Researcher: The target is a STAS/SEC14 domain-containing protein from Flavobacteriaceae: MSTTIKLNFCSLEIFKKNKIVIGTVNEGVHLTPELSETIVLTVFKHLGDYPMVYITNRINSYSIDPTLYTNISKIKNIIGFGVVCNKTRKTEISEIEKLFYKNKFKLFETMDNAMFWAIKTLEHNAIRAQIS

The starting nanobody, numbered sequentially along its chain, is: QVQLQESGGGLVQAGGSLRLSCAASGSISRLNLMGWYRQAPGKQRELVAHSSRQGQTEYADSVKGRFTISRDNAKNTVYLQMNSLKPEDTAVYYCNAQRLLPTGTIKEYWGQGTQVTVSS

Backbone model:
Amino acid sequence: MSTTIKLNFCSLEIFKKNKIVIGTVNEGVHLTPELSETIVLTVFKHLGDYPMVYITNRINSYSIDPTLYTNISKIKNIIGFGVVCNKTRKTEISEIEKLFYKNKFKLFETMDNAMFWAIKTLEHNAIRAQIS
Amino acid sequence: QVQLQESGGGLVQAGGSLRLSCAASGSISRLNLMGWYRQAPGKQRELVAHSSRQGQTEYADSVKGRFTISRDNAKNTVYLQMNSLKPEDTAVYYCNAQRLLPTGTIKEYWGQGTQVTVSS
């Protein structure tokens, strides 16, 4: 079950039980630090500070101000950052996201694979928290 | 440090209207999300509505079409226009504000709450 939240510049599909969010930025948007902050704060209102995975569904063309990642990449409860795009859309944005998110970052060609990865990432994190 | 001050609550007949205000004050810079939660007796606190600095809004399904959130960024003030009030809207309404710090920490601020009572 998911809740869909439509903002003027993106849509967010929030899977509250799984702690997974799929974000889709609209065609032609320039994503700024303030807009990205609105995304993460909106997610926080729905999921709280539990460990979660964010997946961006990169089906549209948009640009970013890369400085937005300096703050949002430090959010500790985002334990995975996935990108779903086809082979021809592997872009400079993905390289910037990889630079900031490091080992939390992963690329996928299908949403099914991204969702499977997100579930496994969260399951692994839950097991680690229990034994520490 | 941020303080949130609510006003505009009270007693109203079913079908009536109220307008809530929440002003933020303090030495701290701009807030991003501002909005309203409510808590009825014996229930969990629930989101009512919020607005970003850019005017992005979200409403709980139970209030869509009846409540309207608006915002004055210059005054760091958020408003909730509540129309067509029902007894089930009776609750304490809390102002809420959030920002993302450069450290990646999300700061969340709460008002003291204002009682809204809707009589039949």

Modeller: All structures and effects on binding here come from computation, not experiment.

Researcher: The binder's Leu100, in CDR3, packs against the target's Glu37, Asn71, Ile72 and Ile75, and its backbone hydrogen-bonds to Glu37. What happens to binding with isoleucine in its place?

Modeller: Binding probably deteriorates, so the starting design remains the reference. Isoleucine rests against Glu37, Val40 and Leu41, losing the hydrogen bond and the other three contacts. Branching closer to the backbone may keep it from reaching as leucine does.

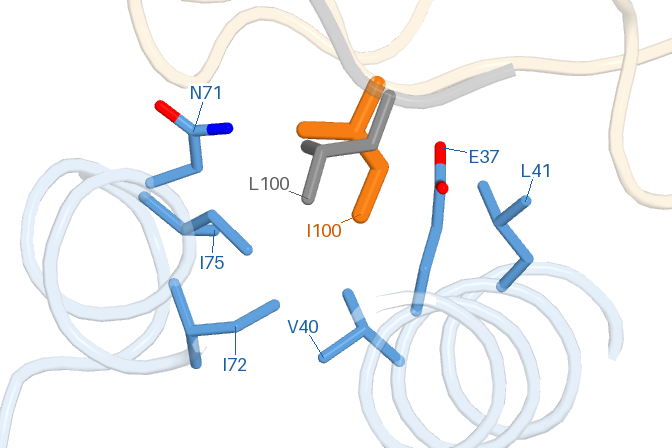
Isoleucine in place of Leu100 near Glu37, Leu41 and Ile75, with the old side chain gray, the new one orange and target residues blue. In every panel, a dashed line is a polar contact in that particular model; the description keeps to bonds found in a majority of the models.

Researcher: Gln56 in CDR2 lies against the target's Leu7, Asn8 and Phe9, bonding to the Asn8 backbone. Tell me if aspartate there compromises binding.

Modeller: It doesn't; it is predicted to strengthen it, and this variant becomes the reference. Aspartate keeps the backbone bond and adds one to the Asn8 side chain. That short polar link plausibly outweighs the lost Phe9 contact and a lost bond from the binder's Gln54 to the target's Glu34.

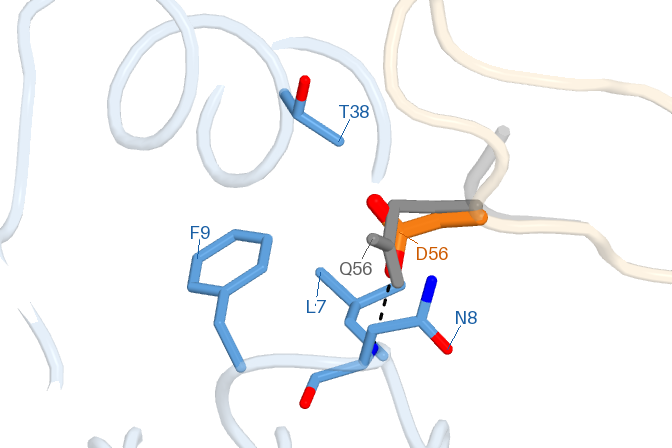
Aspartate in place of Gln56, beside the target's Leu7, Asn8 and Phe9.

Researcher: Asn32 in CDR1 hydrogen-bonds to the target's Glu37, Thr38 and Glu34 backbone, and touches Leu41. Is a variant with glutamine there expected to keep, gain or lose binding?

Modeller: Likely to keep it, and the reference stands. The longer amide still bonds to Glu34 and Thr38, which may suffice, although the Glu37 bond goes and the binder's Arg53 loses its salt bridge to Glu34.

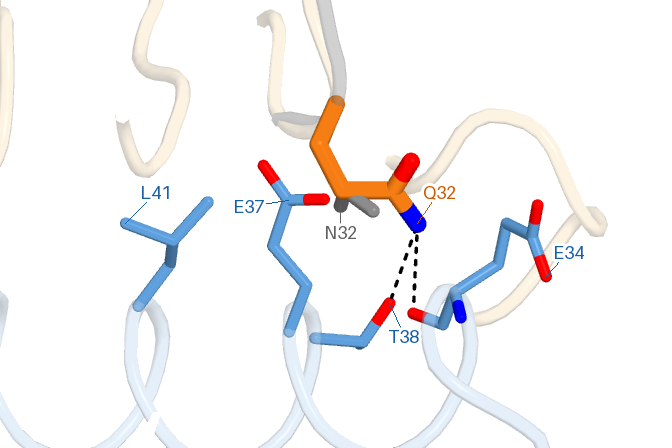
Glutamine in place of Asn32, with the target's Glu34, Glu37, Thr38 and Leu41.

Researcher: Gly55 in CDR2 only grazes the target's Asn8. State whether serine in its place is favourable or unfavourable.

Modeller: Unfavourable in the prediction, so glycine stays. Serine also just brushes Asn8, and the binder's Gln54 gains a backbone bond to that residue. The contacts don't explain the decline.

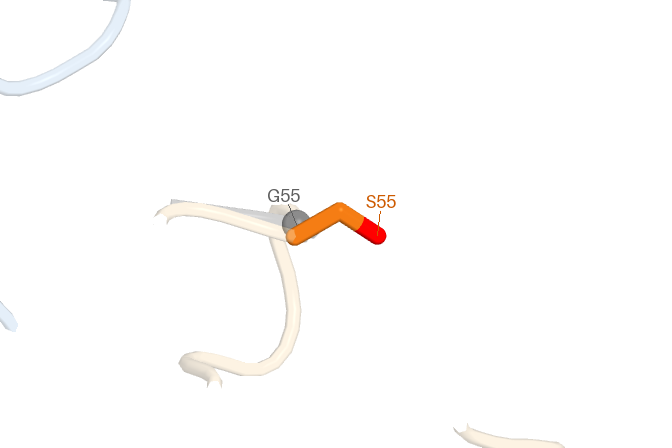
Serine in place of Gly55, with no target residue near enough to draw.

Researcher: Gly104 in CDR3 sits lightly against the target's Asn71, Lys74 and Ile75. Could you check whether isoleucine there gives the target a stronger partner than the reference?

Modeller: No, a far weaker one is predicted, and it is dropped. The binder adopts a different pose, with isoleucine against the target's Asn18, Met115 and Ile119. Glycine may allow a loop shape or close approach that a bulky side chain disturbs.

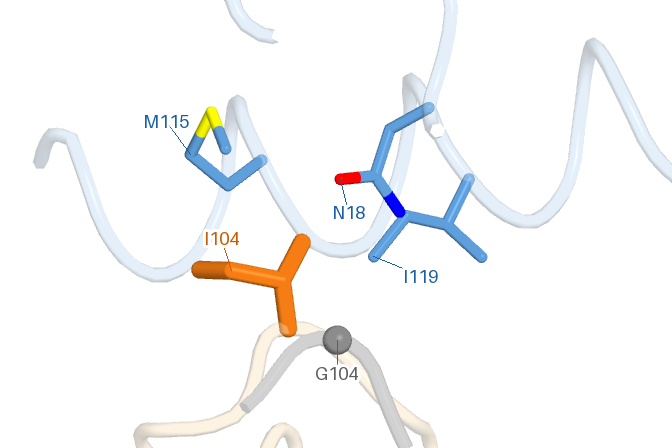
Isoleucine in place of Gly104 near the target's Asn18, Met115 and Ile119, with the earlier binder overlaid on the variant's pose.

Researcher: What happens with alanine in place of Ser52, methionine in place of Leu100 and valine in place of Gly104? Ser52, in CDR2, touches the target's Thr38, Leu100 holds Glu37 and Ile75, and Gly104 skims Ile75.

Modeller: Binding probably deteriorates sharply, and none is kept. The pose changes again: methionine and valine both meet the target's Met115 and Ile119, while alanine has no steady contact. The resemblance to the previous step suggests position 104, but the substitutions can't be separated.

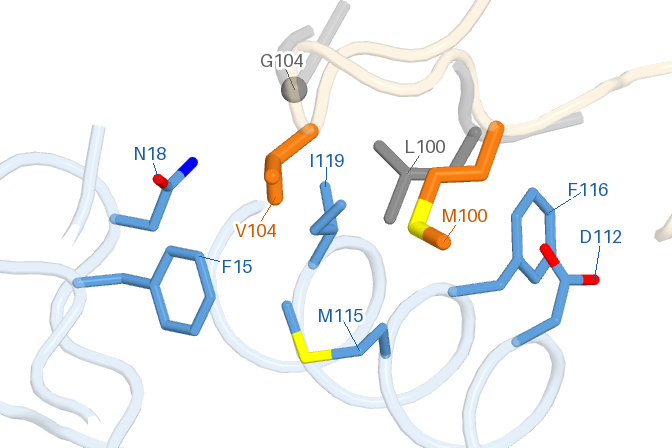
Methionine at 100 and valine at 104 near the target's Asn18, Met115, Phe116 and Ile119, with the earlier binder overlaid on the variant's pose.

Researcher: Leu33 in CDR1 packs against the target's Leu41 and Lys45. Tell me if phenylalanine there compromises binding.

Modeller: Yes, predicted binding is compromised, so leucine stays. The ring contacts Thr38 and Leu41 but leaves Lys45. The binder's Tyr37 and Asn96 lose their hydrogen bonds to that lysine, though its Glu58 gains a salt bridge to it. Leucine seems to hold Lys45 where those partners can reach it.

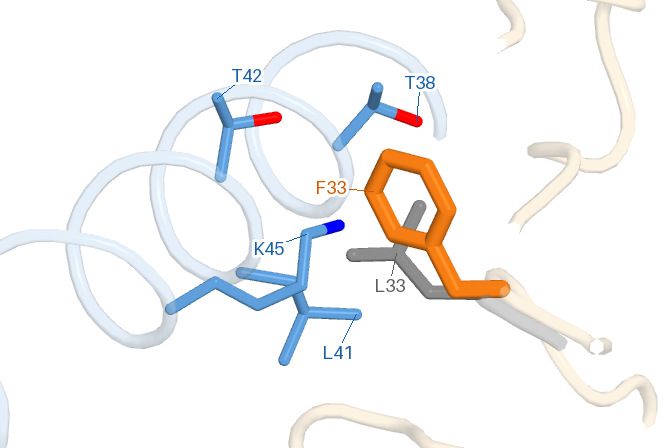
Phenylalanine in place of Leu33, with the target's Thr38, Leu41 and Lys45.

Researcher: Take serine in place of Asn32, glutamine in place of Arg53 and arginine in place of Asp56. Asn32 bonds to the target's Glu34, Glu37 and Thr38, Arg53 pairs with Glu34, and Asp56 bonds to Asn8. Should this keep, gain or lose binding?

Modeller: Likely to lose a great deal, and the reference holds. No reliable pose emerges, so new contacts can't be read. Disturbing several polar attachments at once may be too much.

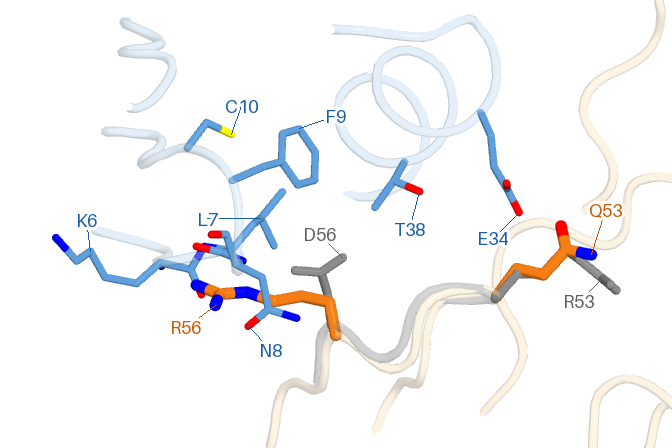
Arginine at 56 and glutamine at 53, overlaid on the reference pose near the target's Asn8, Phe9, Glu34 and Thr38.

Researcher: Glu58 in CDR2 hydrogen-bonds to the target's His46. Is asparagine in its place favourable or unfavourable?

Modeller: Unfavourable, as modelled, so glutamate stays. Asparagine touches the target's Ile5 and misses His46, perhaps because it is shorter and uncharged. The binder's Asn32 also loses its bond to the target's Glu34, while its Arg30 gains a salt bridge to Glu37.

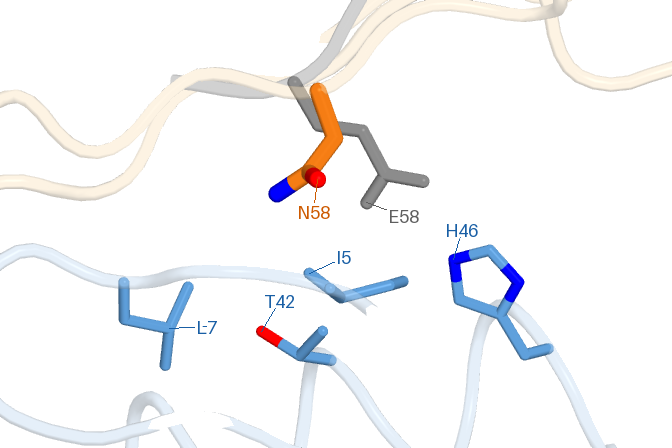
Asparagine in place of Glu58, with the target's Ile5 and His46.

Researcher: Would arginine in place of Asn32, serine in place of Glu58 and tryptophan in place of Gly104 make a stronger partner? The old residues respectively bond around the target's Thr38, bond to His46 and brush Lys74.

Modeller: No, a much weaker one is expected, and it is set aside. There is no trustworthy pose. Two large side chains could crowd the interface while serine falls short of His46, but individual effects are unknown.

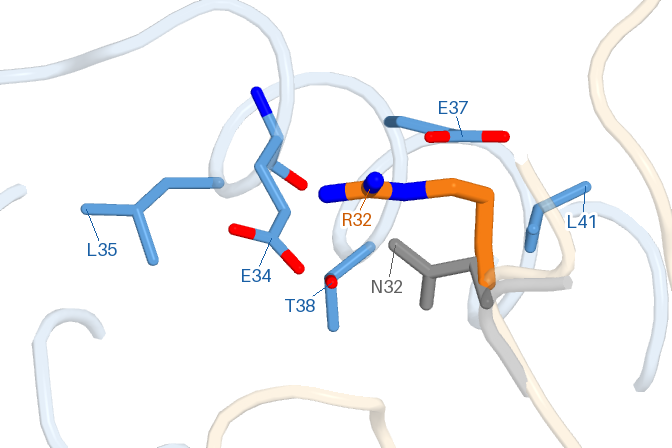
Arginine in place of Asn32, overlaid on the reference pose near the target's Glu34, Glu37, Thr38 and Leu41.

Researcher: What happens with valine in place of Ile28, alanine in place of Gln98 and aspartate in place of Pro102? Ile28 in CDR1 has no steady contact. In CDR3, Gln98 packs against the target's Leu41 and Lys45, and Pro102's backbone bonds to Lys74.

Modeller: Binding probably improves greatly, and all three enter the reference. Val28 stays off the target and Ala98 retains Leu41. Asp102 keeps the Lys74 bond and adds one to Asn71. The binder's Glu108 now packs against the target's Phe44 and forms a salt bridge with Lys45, possibly using room that alanine frees. No single substitution can be credited.

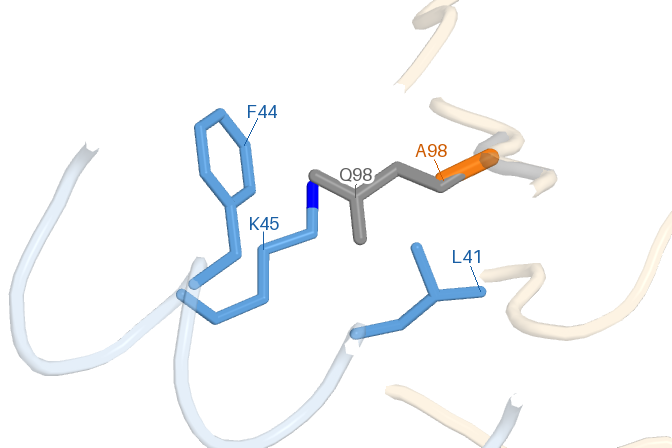
Alanine in place of Gln98, with the target's Leu41, Phe44 and Lys45.

Researcher: Gly104 still only skims the target's Asn71, Lys74 and Ile75. Tell me if tryptophan there, alone, compromises binding.

Modeller: Yes, in the prediction it does, so glycine remains. Tryptophan packs against all three and Leu68, but the binder's Leu100 loses Asn71, Ile72 and Ile75 and shifts toward Val40. The ring apparently displaces a more useful contact.

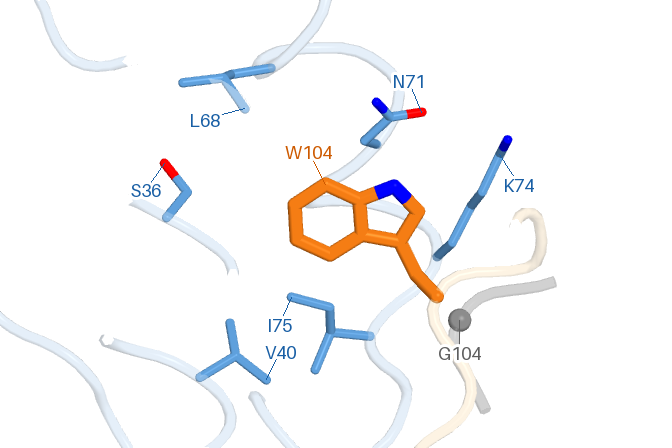
Tryptophan in place of Gly104, with the target's Leu68, Asn71, Lys74 and Ile75.

Researcher: Gly55 makes only glancing contact with the target's Asn8. Should threonine in its place keep, gain or lose binding?

Modeller: Likely to keep it, leaving the reference unchanged. Threonine hardly touches Asn8, while the binder's Gln54 gains bonds to Asn8 and Glu34. Why it is tolerated when serine wasn't is unclear, though the reference has changed between them.

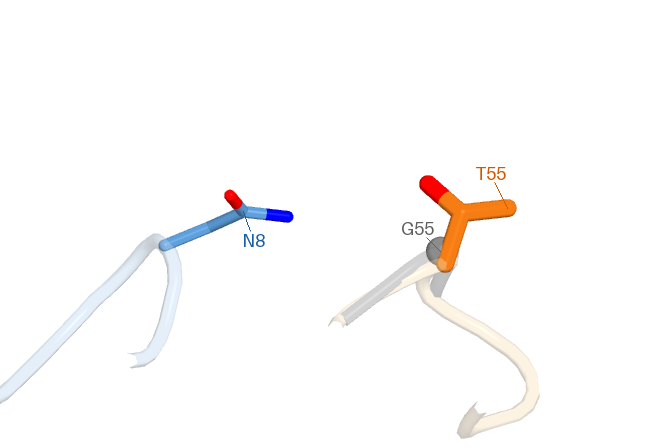
Threonine in place of Gly55, beside the target's Asn8.

Researcher: Is proline in place of Asp56, with isoleucine in place of both Leu100 and Leu101, favourable or unfavourable? Asp56 bonds to the target's Asn8, Leu100 reaches Asn71, Ile72 and Ile75, and Leu101 grazes Asn71.

Modeller: Strongly unfavourable by prediction, and none is retained. Proline makes no bonds to Asn8, Ile100 again turns toward Val40 and Leu41, and Ile101 has no steady contact. The binder's Tyr37 also loses its bond to the target's Lys45. Weakening both loops' attachments probably adds up.

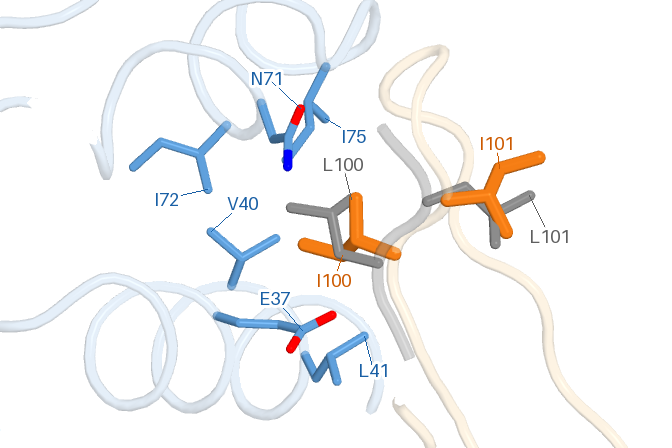
Isoleucines in place of Leu100 and Leu101, near the target's Val40, Leu41, Asn71 and Ile75.

Researcher: Would histidine in place of Arg99, phenylalanine in place of Leu100 and valine in place of Thr103 make a stronger partner? Within CDR3, Arg99 brushes the target's Glu37 and Leu41, Leu100 holds Glu37 and Ile72, and Thr103 grazes Lys74.

Modeller: No, a far weaker one is predicted, so the reference stands. Histidine just brushes Leu41 and valine packs against Lys74. Phenylalanine spreads from Val40 to Ile75 but loses Ile72 and the Glu37 bond. The binder's Asp102 and Tyr37 lose their bonds to Lys74 and Lys45 respectively. Extra hydrophobic contact seemingly fails to repay these losses, whichever substitution causes them.

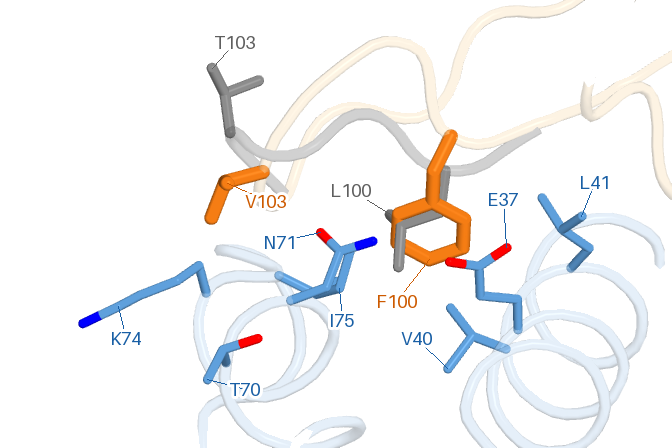
Phenylalanine at 100 and valine at 103, near the target's Glu37, Leu41, Lys74 and Ile75.

Researcher: What happens with phenylalanine in place of Asn32 and aspartate in place of both Leu33 and Thr103? Asn32 bonds around the target's Thr38, Leu33 lies against Leu41 and Lys45, and Thr103 grazes Lys74.

Modeller: Binding probably deteriorates, and the variant is dropped. Phe32 finds no steady contact, Asp33 bonds to Thr38 but leaves Lys45, and Asp103 only skims Lys74. The binder's Arg53 and Glu58 gain salt bridges, which apparently don't offset the loss of Asn32's bonds and Tyr37's hold on Lys45.

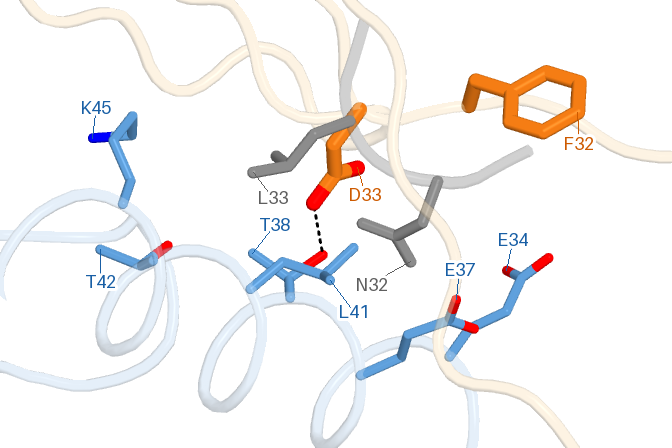
Aspartate at 33 and phenylalanine at 32, near the target's Glu37, Thr38, Leu41 and Lys45.

Researcher: Which design is best overall?

Modeller: The one with Val28, Asp56, Ala98 and Asp102, predicted to bind far better than the start, with a confidently modelled interface: QVQLQESGGGLVQAGGSLRLSCAASGSVSRLNLMGWYRQAPGKQRELVAHSSRQGDTEYADSVKGRFTISRDNAKNTVYLQMNSLKPEDTAVYYCNAARLLDTGTIKEYWGQGTQVTVSS

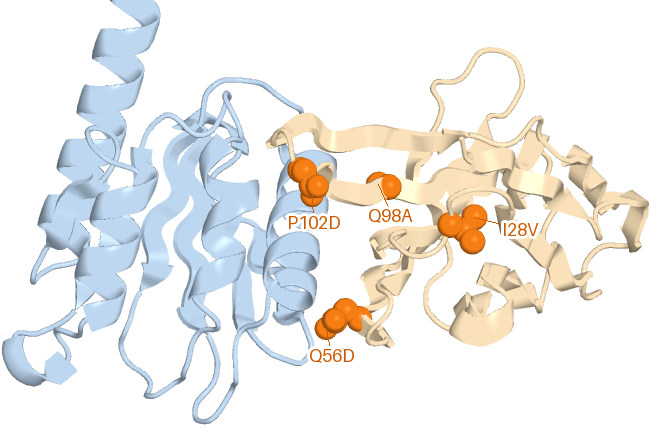
The final complex, with the target pale blue, the binder pale orange and side chains that differ from the start as orange spheres.

Researcher: What does this target want from a binder?

Modeller: The predictions favour a close fit along its helix from Glu34 to His46. There, the binder's Asn32 and Gln54 supply amides for hydrogen bonds around Glu34 and Thr38, and glutamine also serves at 32. Leu33, Ala98 and Ile106 cover the target's Leu41 with aliphatic side chains. Its Lys45 takes polar partners in Tyr37, Asn96 and the acidic Glu108, and its His46 suits the binder's Glu58.

On the flanks, they favour aspartate at binder position 56 for the target's Asn8, and leucine at 100 to reach Asn71, Ile72 and Ile75. Asp102 bonds to Asn71 and Lys74, though its benefit is seen only alongside Val28 and Ala98.

They argue against bulk at 104, phenylalanine at 33, isoleucine at 100, asparagine at 58 and serine at 55, and against added packing that costs established hydrogen bonds, especially those to the target's Lys45.